Engineer: What is the target, and where does the nanobody sit on it?

Analyst: It is a fungal protein with a cyanovirin-N domain. The site is mostly strands, flanked by loops and helical residues. All structures and binding effects here are model predictions, not experimental findings.

Engineer: The target sequence is: MSNYSQSAEAFELVDGHILRCNCRNMNGDYVPSELDLDTIIGNNDGQFAWGGQGWSQGAGNPNLEEGWRLTADLPGSDGGPRDRATIDLNEKIGNENGQLVYSG

The starting nanobody is: QVKLQQSGGGLVQPGGSLRLSCAASESIANFAFAGWYRQAPGNQRELVATIDSGGETEYADSVKGRFTISRDNAKNTVYLQMNNLEPGDTAVYYCNLVLRISKYLRVRYWGQGTQVTVSS

Predicted starting complex, target first:
Amino acid sequence: MSNYSQSAEAFELVDGHILRCNCRNMNGDYVPSELDLDTIIGNNDGQFAWGGQGWSQGAGNPNLEEGWRLTADLPGSDGGPRDRATIDLNEKIGNENGQLVYSG
Amino acid sequence: QVKLQQSGGGLVQPGGSLRLSCAASESIANFAFAGWYRQAPGNQRELVATIDSGGETEYADSVKGRFTISRDNAKNTVYLQMNNLEPGDTAVYYCNLVLRISKYLRVRYWGQGTQVTVSS
């Protein structure tokens, strides 16, 4: 668990796929950082997949719940609907001195 | 992707020295952060030493004055020099490197671990 949300605030999902928040640095100041979730998460048959890319293509109603839970309506591989997908971004995203960092 | 290859561990008597190496498969000139962590059996992984891109270092209290983290960008390698080793330093040591891949992506990489054993 990399737990970025434990030392960050002002969470938002910019353009539906860019994680943005103010992350606490070593001086105790909260500074803005962004990480494009489309570079590290894909869609595998309607489910989020770490290590993939482009999850946001075709996704409906993307949302960032409680600052760390990404949810969206992801299409299946056949283009059909699936149950709403969820992924815990704290699993692999951390805060290193005010910078969002992916641990693959 | 970037791979970190660790070396330099082993068995040593109390008071001895070892130097751990962590070689990256790609350039580390754009690193944001590097560190060494350790994990003894039954314990959580704990931070030992860090060095940032500006060269600022930090150390756990238990190793201050005995351990030194350094880097050599030409060799794409991070080092941990460990002097005056004690039995309490026995653990698997892991190197850690954070690289800036792009404007929107920084990635943390871990080495495979190397055993350090300090036996009386």
């Amino acid at each position: 668990m990399s737990n970025y949300s434990q030392s960050a605030e002002a969470f938002e999902l910019v353009d539906g796929h860019i994680l943005r928040c103010n992350c606490r640095n070593m001086n105790g100041d909260y500074v803005p950082s962004e990480l494009d979730l489309d570079t590290i998460i894909g869609n595998n048959d309607g489910q989020f997949a770490w290590g993939g890319q482009g999850w946001s293509q075709g996704a409906g109603n993307p949302n960032l719940e409680e600052g760390w839970r990404l949810t969206a309506d992801l299409p299946g591989s056949d283009g059909g609907p699936r149950d709403r997908a969820t992924i815990d971004l704290n699993e692999k995203i951390g805060n290193e001195n005010g910078q969002l960092v992916y641990s693959g | 992707q970037v791979k970190l290859q660790q070396s330099g561990g082993g068995l040593v008597q109390p008071g001895g020295s070892l130097r751990l190496s962590c070689a990256a498969s790609e350039s580390i000139a754009n690193f944001a952060f590097a560190g060494w962590y350790r994990q003894a059996p039954g314990n959580q992984r704990e931070l030992v030493a860090t060095i940032d891109s500006g060269g600022e270092t930090e150390y756990a209290d238990s190793v201050k004055g005995r351990f030194t983290i350094s880097r050599d960008n030409a060799k794409n390698t991070v080092y941990l020099q460990m002097n005056n080793l004690e039995p309490g330093d026995t653990a698997v040591y892991y190197c850690n490197l954070v690289l800036r891949i792009s404007k929107y992506l920084r990635v943390r990489y871990w080495g495979q671990g190397t055993q350090v054993t300090v036996s009386s």

I number each chain sequentially, with no antibody scheme. In the first round, would you expect Tyr104Phe to destabilise the complex? The binder's Tyr104, in CDR3, rests against target Ile18, Glu34 and Asp36, with a backbone hydrogen bond to Asp36.

Analyst: No, predicted stability stays about the same. Phenylalanine keeps those contacts, so the hydroxyl seems to add little. The starting design stays.

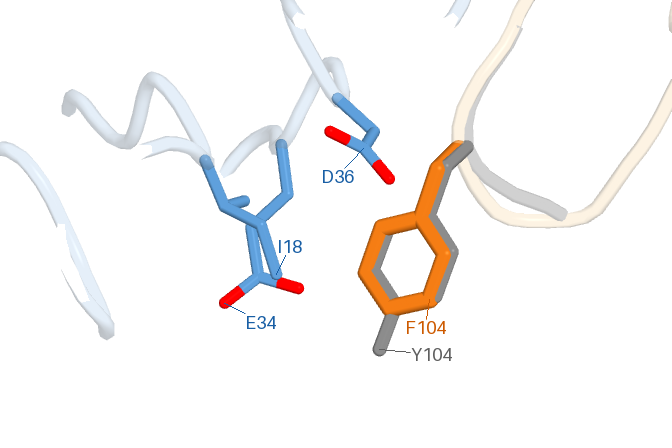
Tyr104Phe beside target Ile18, Glu34 and Asp36, with the old side chain gray, the new one orange and target residues blue. Dashes in these pictures mark polar contacts in a single prediction; the discussion ignores those that don't recur across predictions.

Engineer: The binder's Leu105, also in CDR3, lies against target Ile40. With Leu105Arg, would binding suffer?

Analyst: Yes, predicted binding suffers badly, and no reliable pose emerges. A long, charged side chain probably fits poorly against that hydrophobic helix residue.

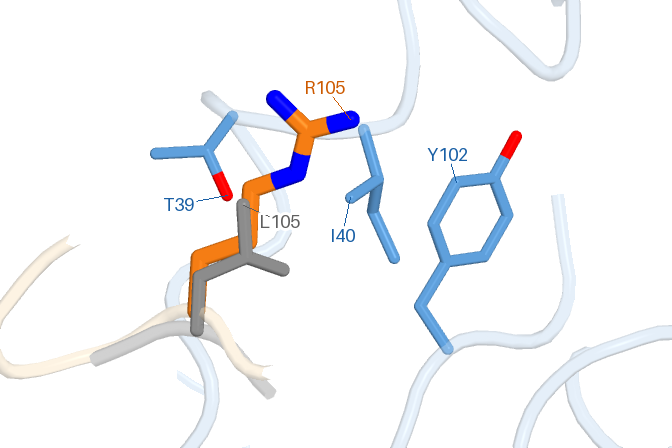
Leu105Arg with target Thr39, Ile40 and Tyr102.

Engineer: Would Tyr104Ile/Arg106Trp improve on the start? Tyr104 covers target Ile18, Glu34 and Asp36. CDR3's Arg106 hydrogen-bonds to the backbones of target Glu34 and Leu100, touches Gln99 and Val101, and pairs backbones with Tyr102.

Analyst: No, it is a large predicted setback, with no dependable pose. Tryptophan cannot reproduce arginine's spread of hydrogen bonds, which may explain it, but the isoleucine could also contribute.

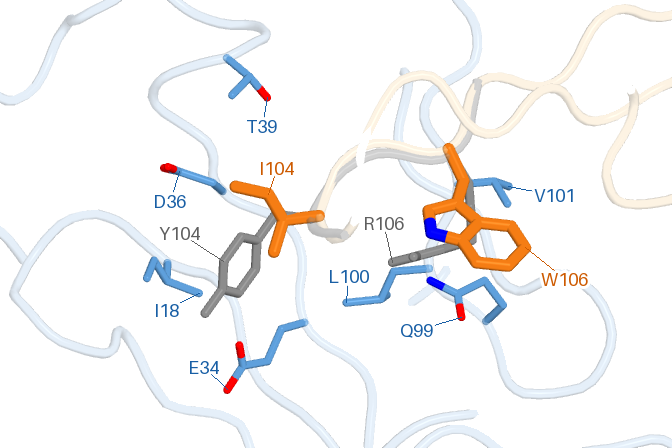
Tyr104Ile/Arg106Trp with target Ile18, Glu34, Asp36, Leu100 and Val101.

Engineer: What happens with Ala34Gly/Tyr104Arg? The binder's Ala34, in CDR1, has no steady target contact, while Tyr104 has the contacts we discussed.

Analyst: Predicted binding increases, and this becomes the best design so far. Arg104 keeps tyrosine's contacts, reaches target Leu35 and forms a salt bridge with target Glu34. A positive charge plausibly suits this acidic strand. Gly34 makes no steady contact, but the mutations arrive together, so neither gets sole credit.

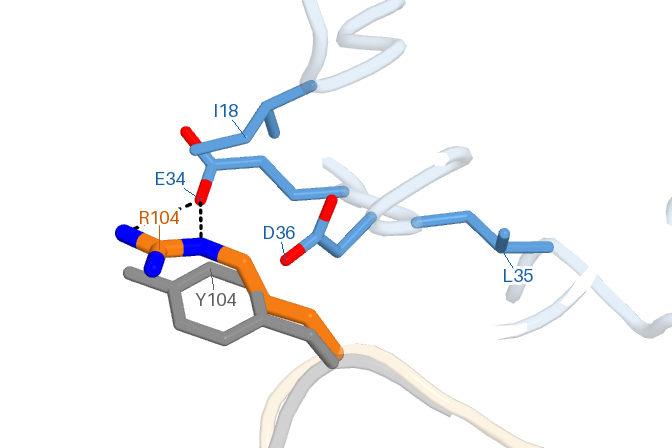
Tyr104Arg with target Ile18, Glu34, Leu35 and Asp36.

Engineer: In this new design, Leu105 only grazes target Thr39, Ile40 and Tyr102. Would skipping Leu105Arg mean missing a better binder?

Analyst: No, predicted binding falls steeply and the model cannot settle on a pose. Light contact evidently does not make a position free to change.

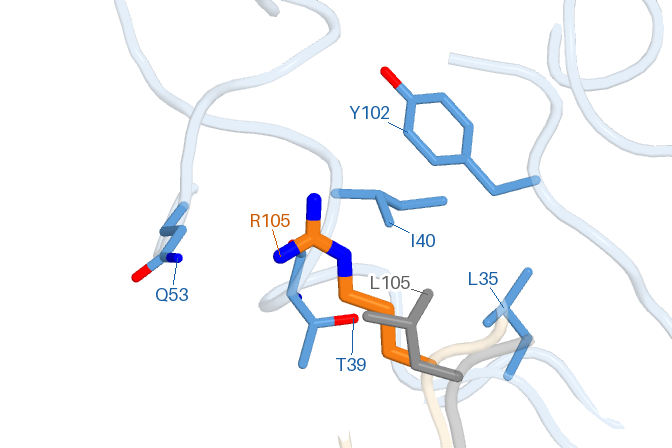
Leu105Arg with target Leu35, Thr39, Ile40 and Tyr102.

Engineer: Would Val98Ile/Leu105Arg destabilise the complex? CDR3's Val98 sits against target Val101, and Leu105 has the same light contacts.

Analyst: Yes, it is likely much less stable, with no trustworthy pose. Leu105Arg does that alone, so we learn little about Ile98.

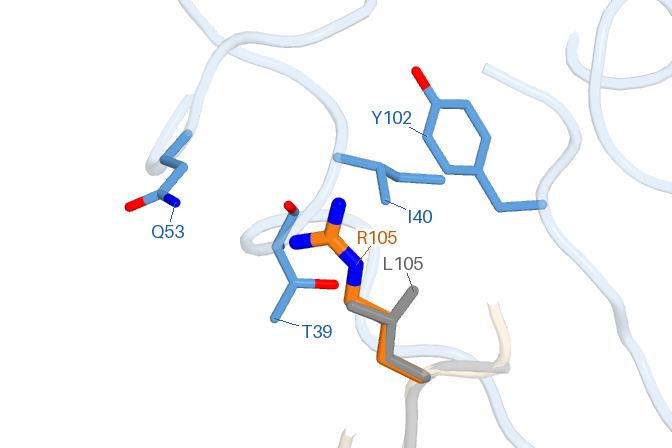
Leu105Arg, laid onto the earlier design's pose, with target Thr39, Ile40, Gln53 and Tyr102.

Engineer: CDR3's Val107 leans on target Tyr102. If Val107Asp were made, would binding suffer?

Analyst: Yes, severely in the prediction, and the pose becomes uncertain. Aspartate puts a charge against an aromatic ring. It also favors strands less than valine does, which may disturb the binder's backbone pairing on either side.

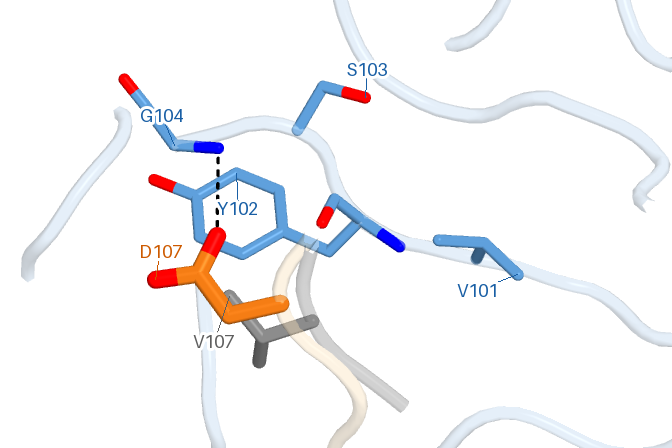
Val107Asp with target Val101, Tyr102, Ser103 and Gly104.

Engineer: Would Glu58Ala/Leu105Arg beat the best design so far? CDR2's Glu58, initially against target Met26, now has no steady contact, and Leu105 still brushes target Thr39, Ile40 and Tyr102.

Analyst: No, it is a major predicted setback, again without a reliable pose. Arg105 is enough to account for that, so the alanine cannot be judged here.

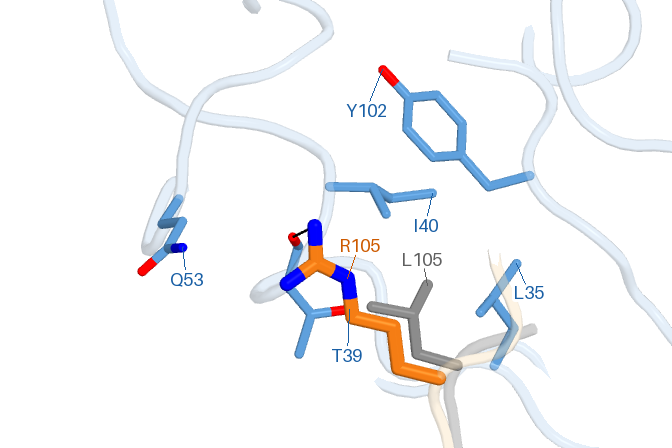
Leu105Arg with target Thr39, Ile40, Gln53 and Tyr102.

Engineer: CDR3's Arg108 forms a salt bridge with target Glu96, touches Ser103 and pairs backbones with Tyr102. What does Arg108Ala do to binding?

Analyst: Predicted binding increases, and the mutation is carried forward. Ala108 keeps the backbone bond and packs against target Val101. Binder Phe33 now reaches target Gln99, Leu47 meets Met26, and Glu58 hydrogen-bonds to Asn97, though binder Val107 loses its contact with Tyr102. Removing the long side chain may let the nanobody settle more snugly, outweighing the lost salt bridge.

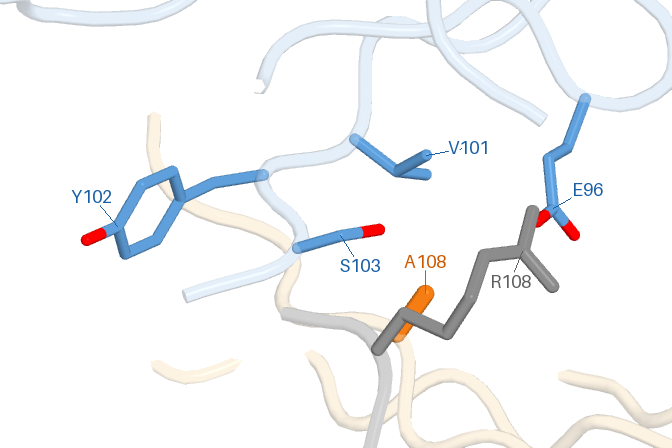
Arg108Ala with target Glu96, Val101, Tyr102 and Ser103.

Engineer: With Ala108 in place, Leu105 still just skims target Thr39, Ile40 and Tyr102. Would passing over Leu105Arg cost us a better binder?

Analyst: No, computed binding drops sharply, with no convincing pose. The mismatch seems local, since changes elsewhere do not relieve it.

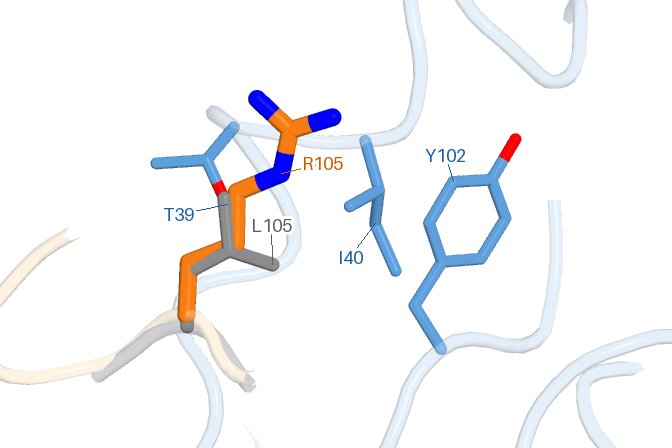
Leu105Arg with target Thr39, Ile40 and Tyr102.

Engineer: The binder's Glu58 now hydrogen-bonds to target Asn27 and Asn97. Would you expect Glu58Lys to destabilise the complex?

Analyst: Yes, it is likely strongly destabilised. Lysine loses those bonds and only brushes target Met26 and Asn27. A long, positive side chain may be hard to accommodate beside these loops.

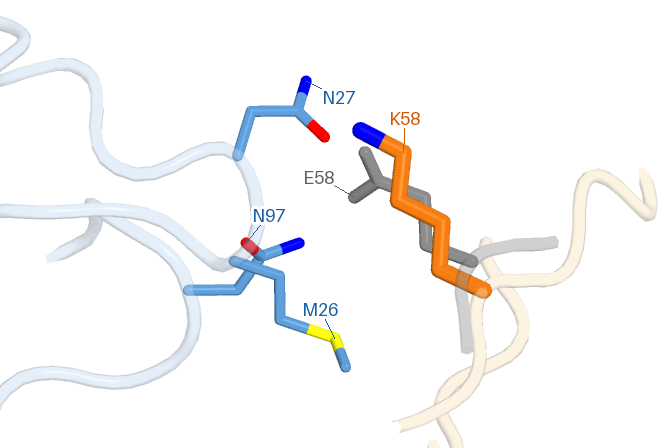
Glu58Lys with target Met26, Asn27 and Asn97.

Engineer: The binder's Val98 still rests on target Val101. Would binding suffer with Val98Phe?

Analyst: Yes, predicted binding suffers greatly. The ring touches target Glu96 and Gln99 as well as Val101, but binder Asn96 loses its hydrogen bond to target Glu96. The extra bulk probably crowds that polar contact.

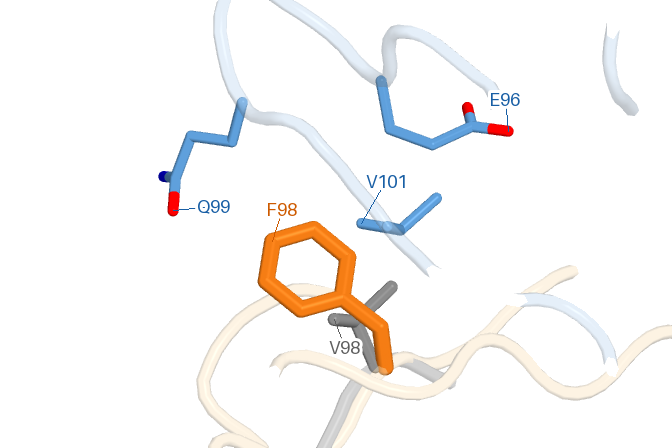
Val98Phe with target Glu96, Gln99 and Val101.

Engineer: Would switching to Phe33Lys/Glu58Asn be an improvement? CDR1's Phe33 lies against target Glu96 and Gln99, and Glu58 bonds to target Asn27 and Asn97.

Analyst: No, the predicted setback is large, and no firm pose appears. Losing the aromatic packing is a plausible cause, though the two mutations cannot be separated.

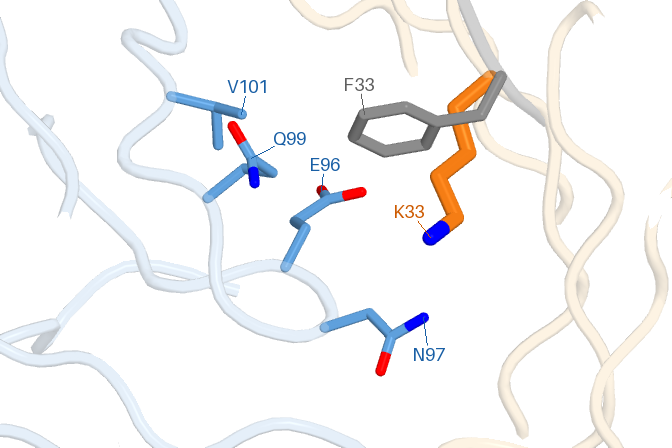
Phe33Lys, laid onto the earlier design's pose, with target Glu96, Asn97, Gln99 and Val101.

Engineer: What about Glu58Ala alone, starting from that same glutamate bonded to target Asn27 and Asn97?

Analyst: Predicted binding increases, giving a new best design so far. Ala58 packs against target Met26, binder Thr50 takes up a hydrogen bond to Asn97, and Phe33 reaches target Val101. Glutamate's bonds appear dispensable. A small nonpolar group probably suits the methionine better than either glutamate or lysine does.

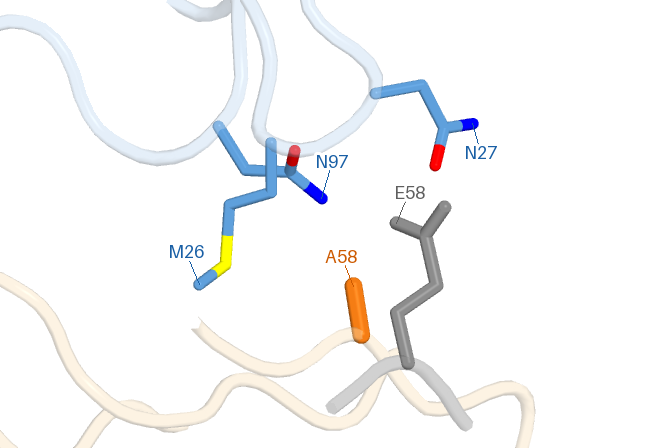
Glu58Ala with target Met26, Asn27 and Asn97.

Engineer: CDR1's Gly35 is in faint contact with target Glu96, and CDR3's Asn96 hydrogen-bonds to it. Would leaving out Gly35Arg/Asn96Tyr mean missing a better binder?

Analyst: No, predicted binding declines steeply. Arg35 forms a salt bridge with target Glu96 and Tyr96 hydrogen-bonds to it, but the pose shifts. Binder Leu105 and Arg106 gain contacts, while Phe33 loses target Gln99 and Val101, and framework Tyr37 loses its bond to Glu96. Together, the larger side chains probably overfill the space.

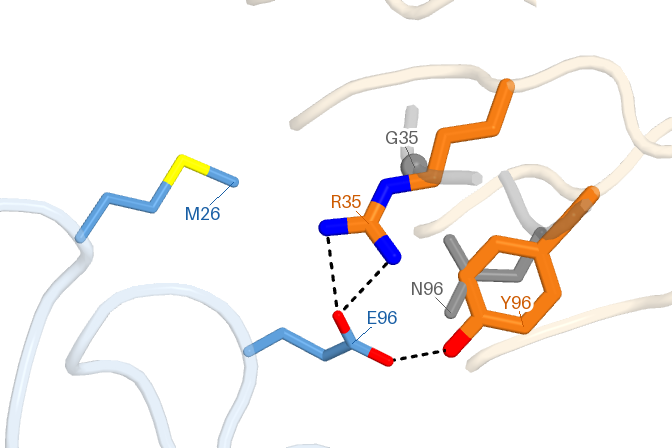
Gly35Arg/Asn96Tyr with target Met26 and Glu96.

Engineer: Take the binder's Asn96 alone, with its bond to target Glu96. Would Asn96Ser destabilise the complex?

Analyst: Yes, it is likely destabilised. Serine keeps the hydrogen bond, but binder Phe33 loses target Val101. Asparagine's particular reach may help align the surfaces, though the contacts do not fully explain the loss.

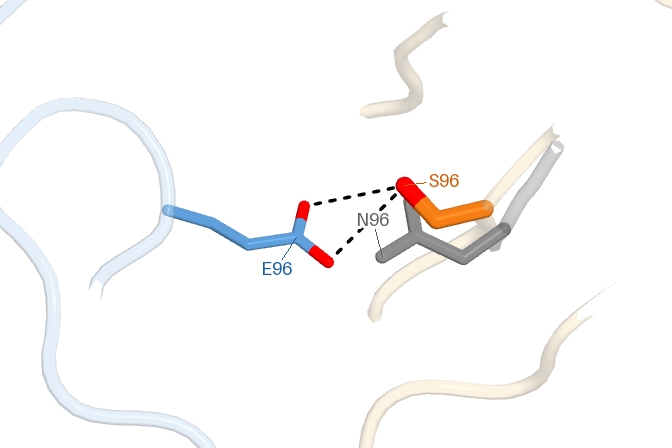
Asn96Ser with target Glu96.

Engineer: The binder's Gly34 now grazes target Glu96, while Ala108 touches Val101 and pairs backbones with Tyr102. Would Gly34Arg/Ala108Val hurt binding?

Analyst: Yes, predicted binding is worse. Arg34 finds no steady partner. Val108 adds contact with target Ser103, and binder Val98 and Arg106 gain some packing, but the contacts that arrived with Glu58Ala, at Phe33, Thr50 and Ala58, disappear. Added bulk at either position might ease the nanobody out of its seat.

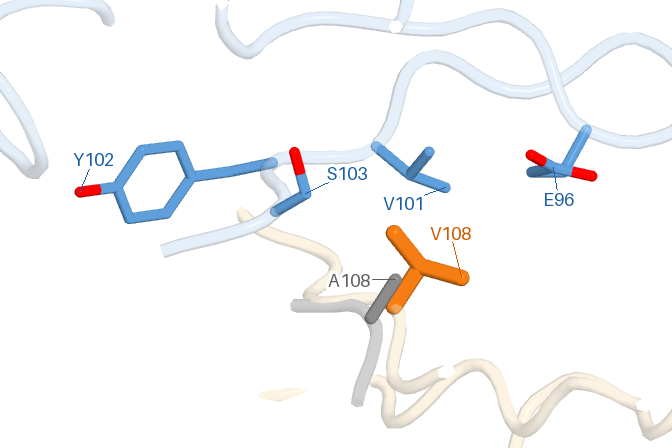
Ala108Val with target Glu96, Val101, Tyr102 and Ser103.

Engineer: Would Leu105Val/Ala108Tyr improve on the best design so far? Leu105 lightly touches target Thr39, Ile40 and Tyr102, and Ala108 sits by Val101 and Tyr102.

Analyst: No, it is a large predicted setback with no reliable pose. Tyrosine may be too big for position 108, or valine too short for 105; this round cannot tell us which.

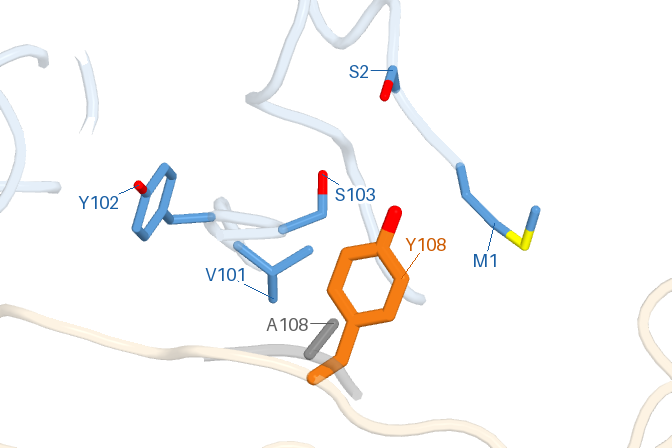
Ala108Tyr with target Met1, Ser2, Val101, Tyr102 and Ser103.

Engineer: Which design comes out best overall?

Analyst: The one carrying Ala34Gly/Glu58Ala/Tyr104Arg/Arg108Ala. It is predicted to bind far better than the start, with a confidently modelled interface.

Its sequence is: QVKLQQSGGGLVQPGGSLRLSCAASESIANFAFGGWYRQAPGNQRELVATIDSGGETAYADSVKGRFTISRDNAKNTVYLQMNNLEPGDTAVYYCNLVLRISKRLRVAYWGQGTQVTVSS

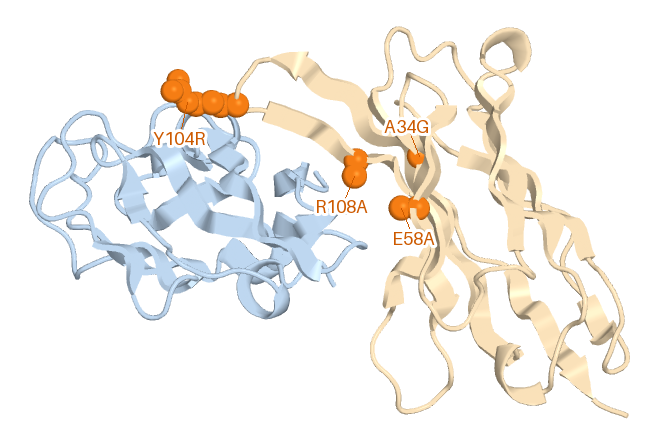
The whole final complex, with the target pale blue, the binder pale orange and side chains that differ from the start as orange spheres.

Engineer: So what does this target want from a binder?

Analyst: The predictions favor a CDR3 that pairs backbones with the target's strands, binder 104 with target Asp36, and binder 106 and 108 with target Tyr102. They favor arginine at 104 beside target Glu34, although it arrives together with Gly34. They also retain Arg106, which hydrogen-bonds to target Ser33 and the backbones of Glu34 and Leu100.

Target Val101 is best served by nonpolar packing from binder Phe33, Val98 and Ala108, and target Met26 by Leu47 and a small Ala58. The polar contacts run from binder Tyr37 and Asn96 to target Glu96, from Thr50 to Asn97, and from framework Trp110 to Ser103.

On the binder, the predictions argue against arginine at 105, aspartate at 107, lysine at 58, serine at 96, a bulky ring at 98, and enlarging 35 and 96 together. Around target Glu96, they favor a close fit over an extra salt bridge.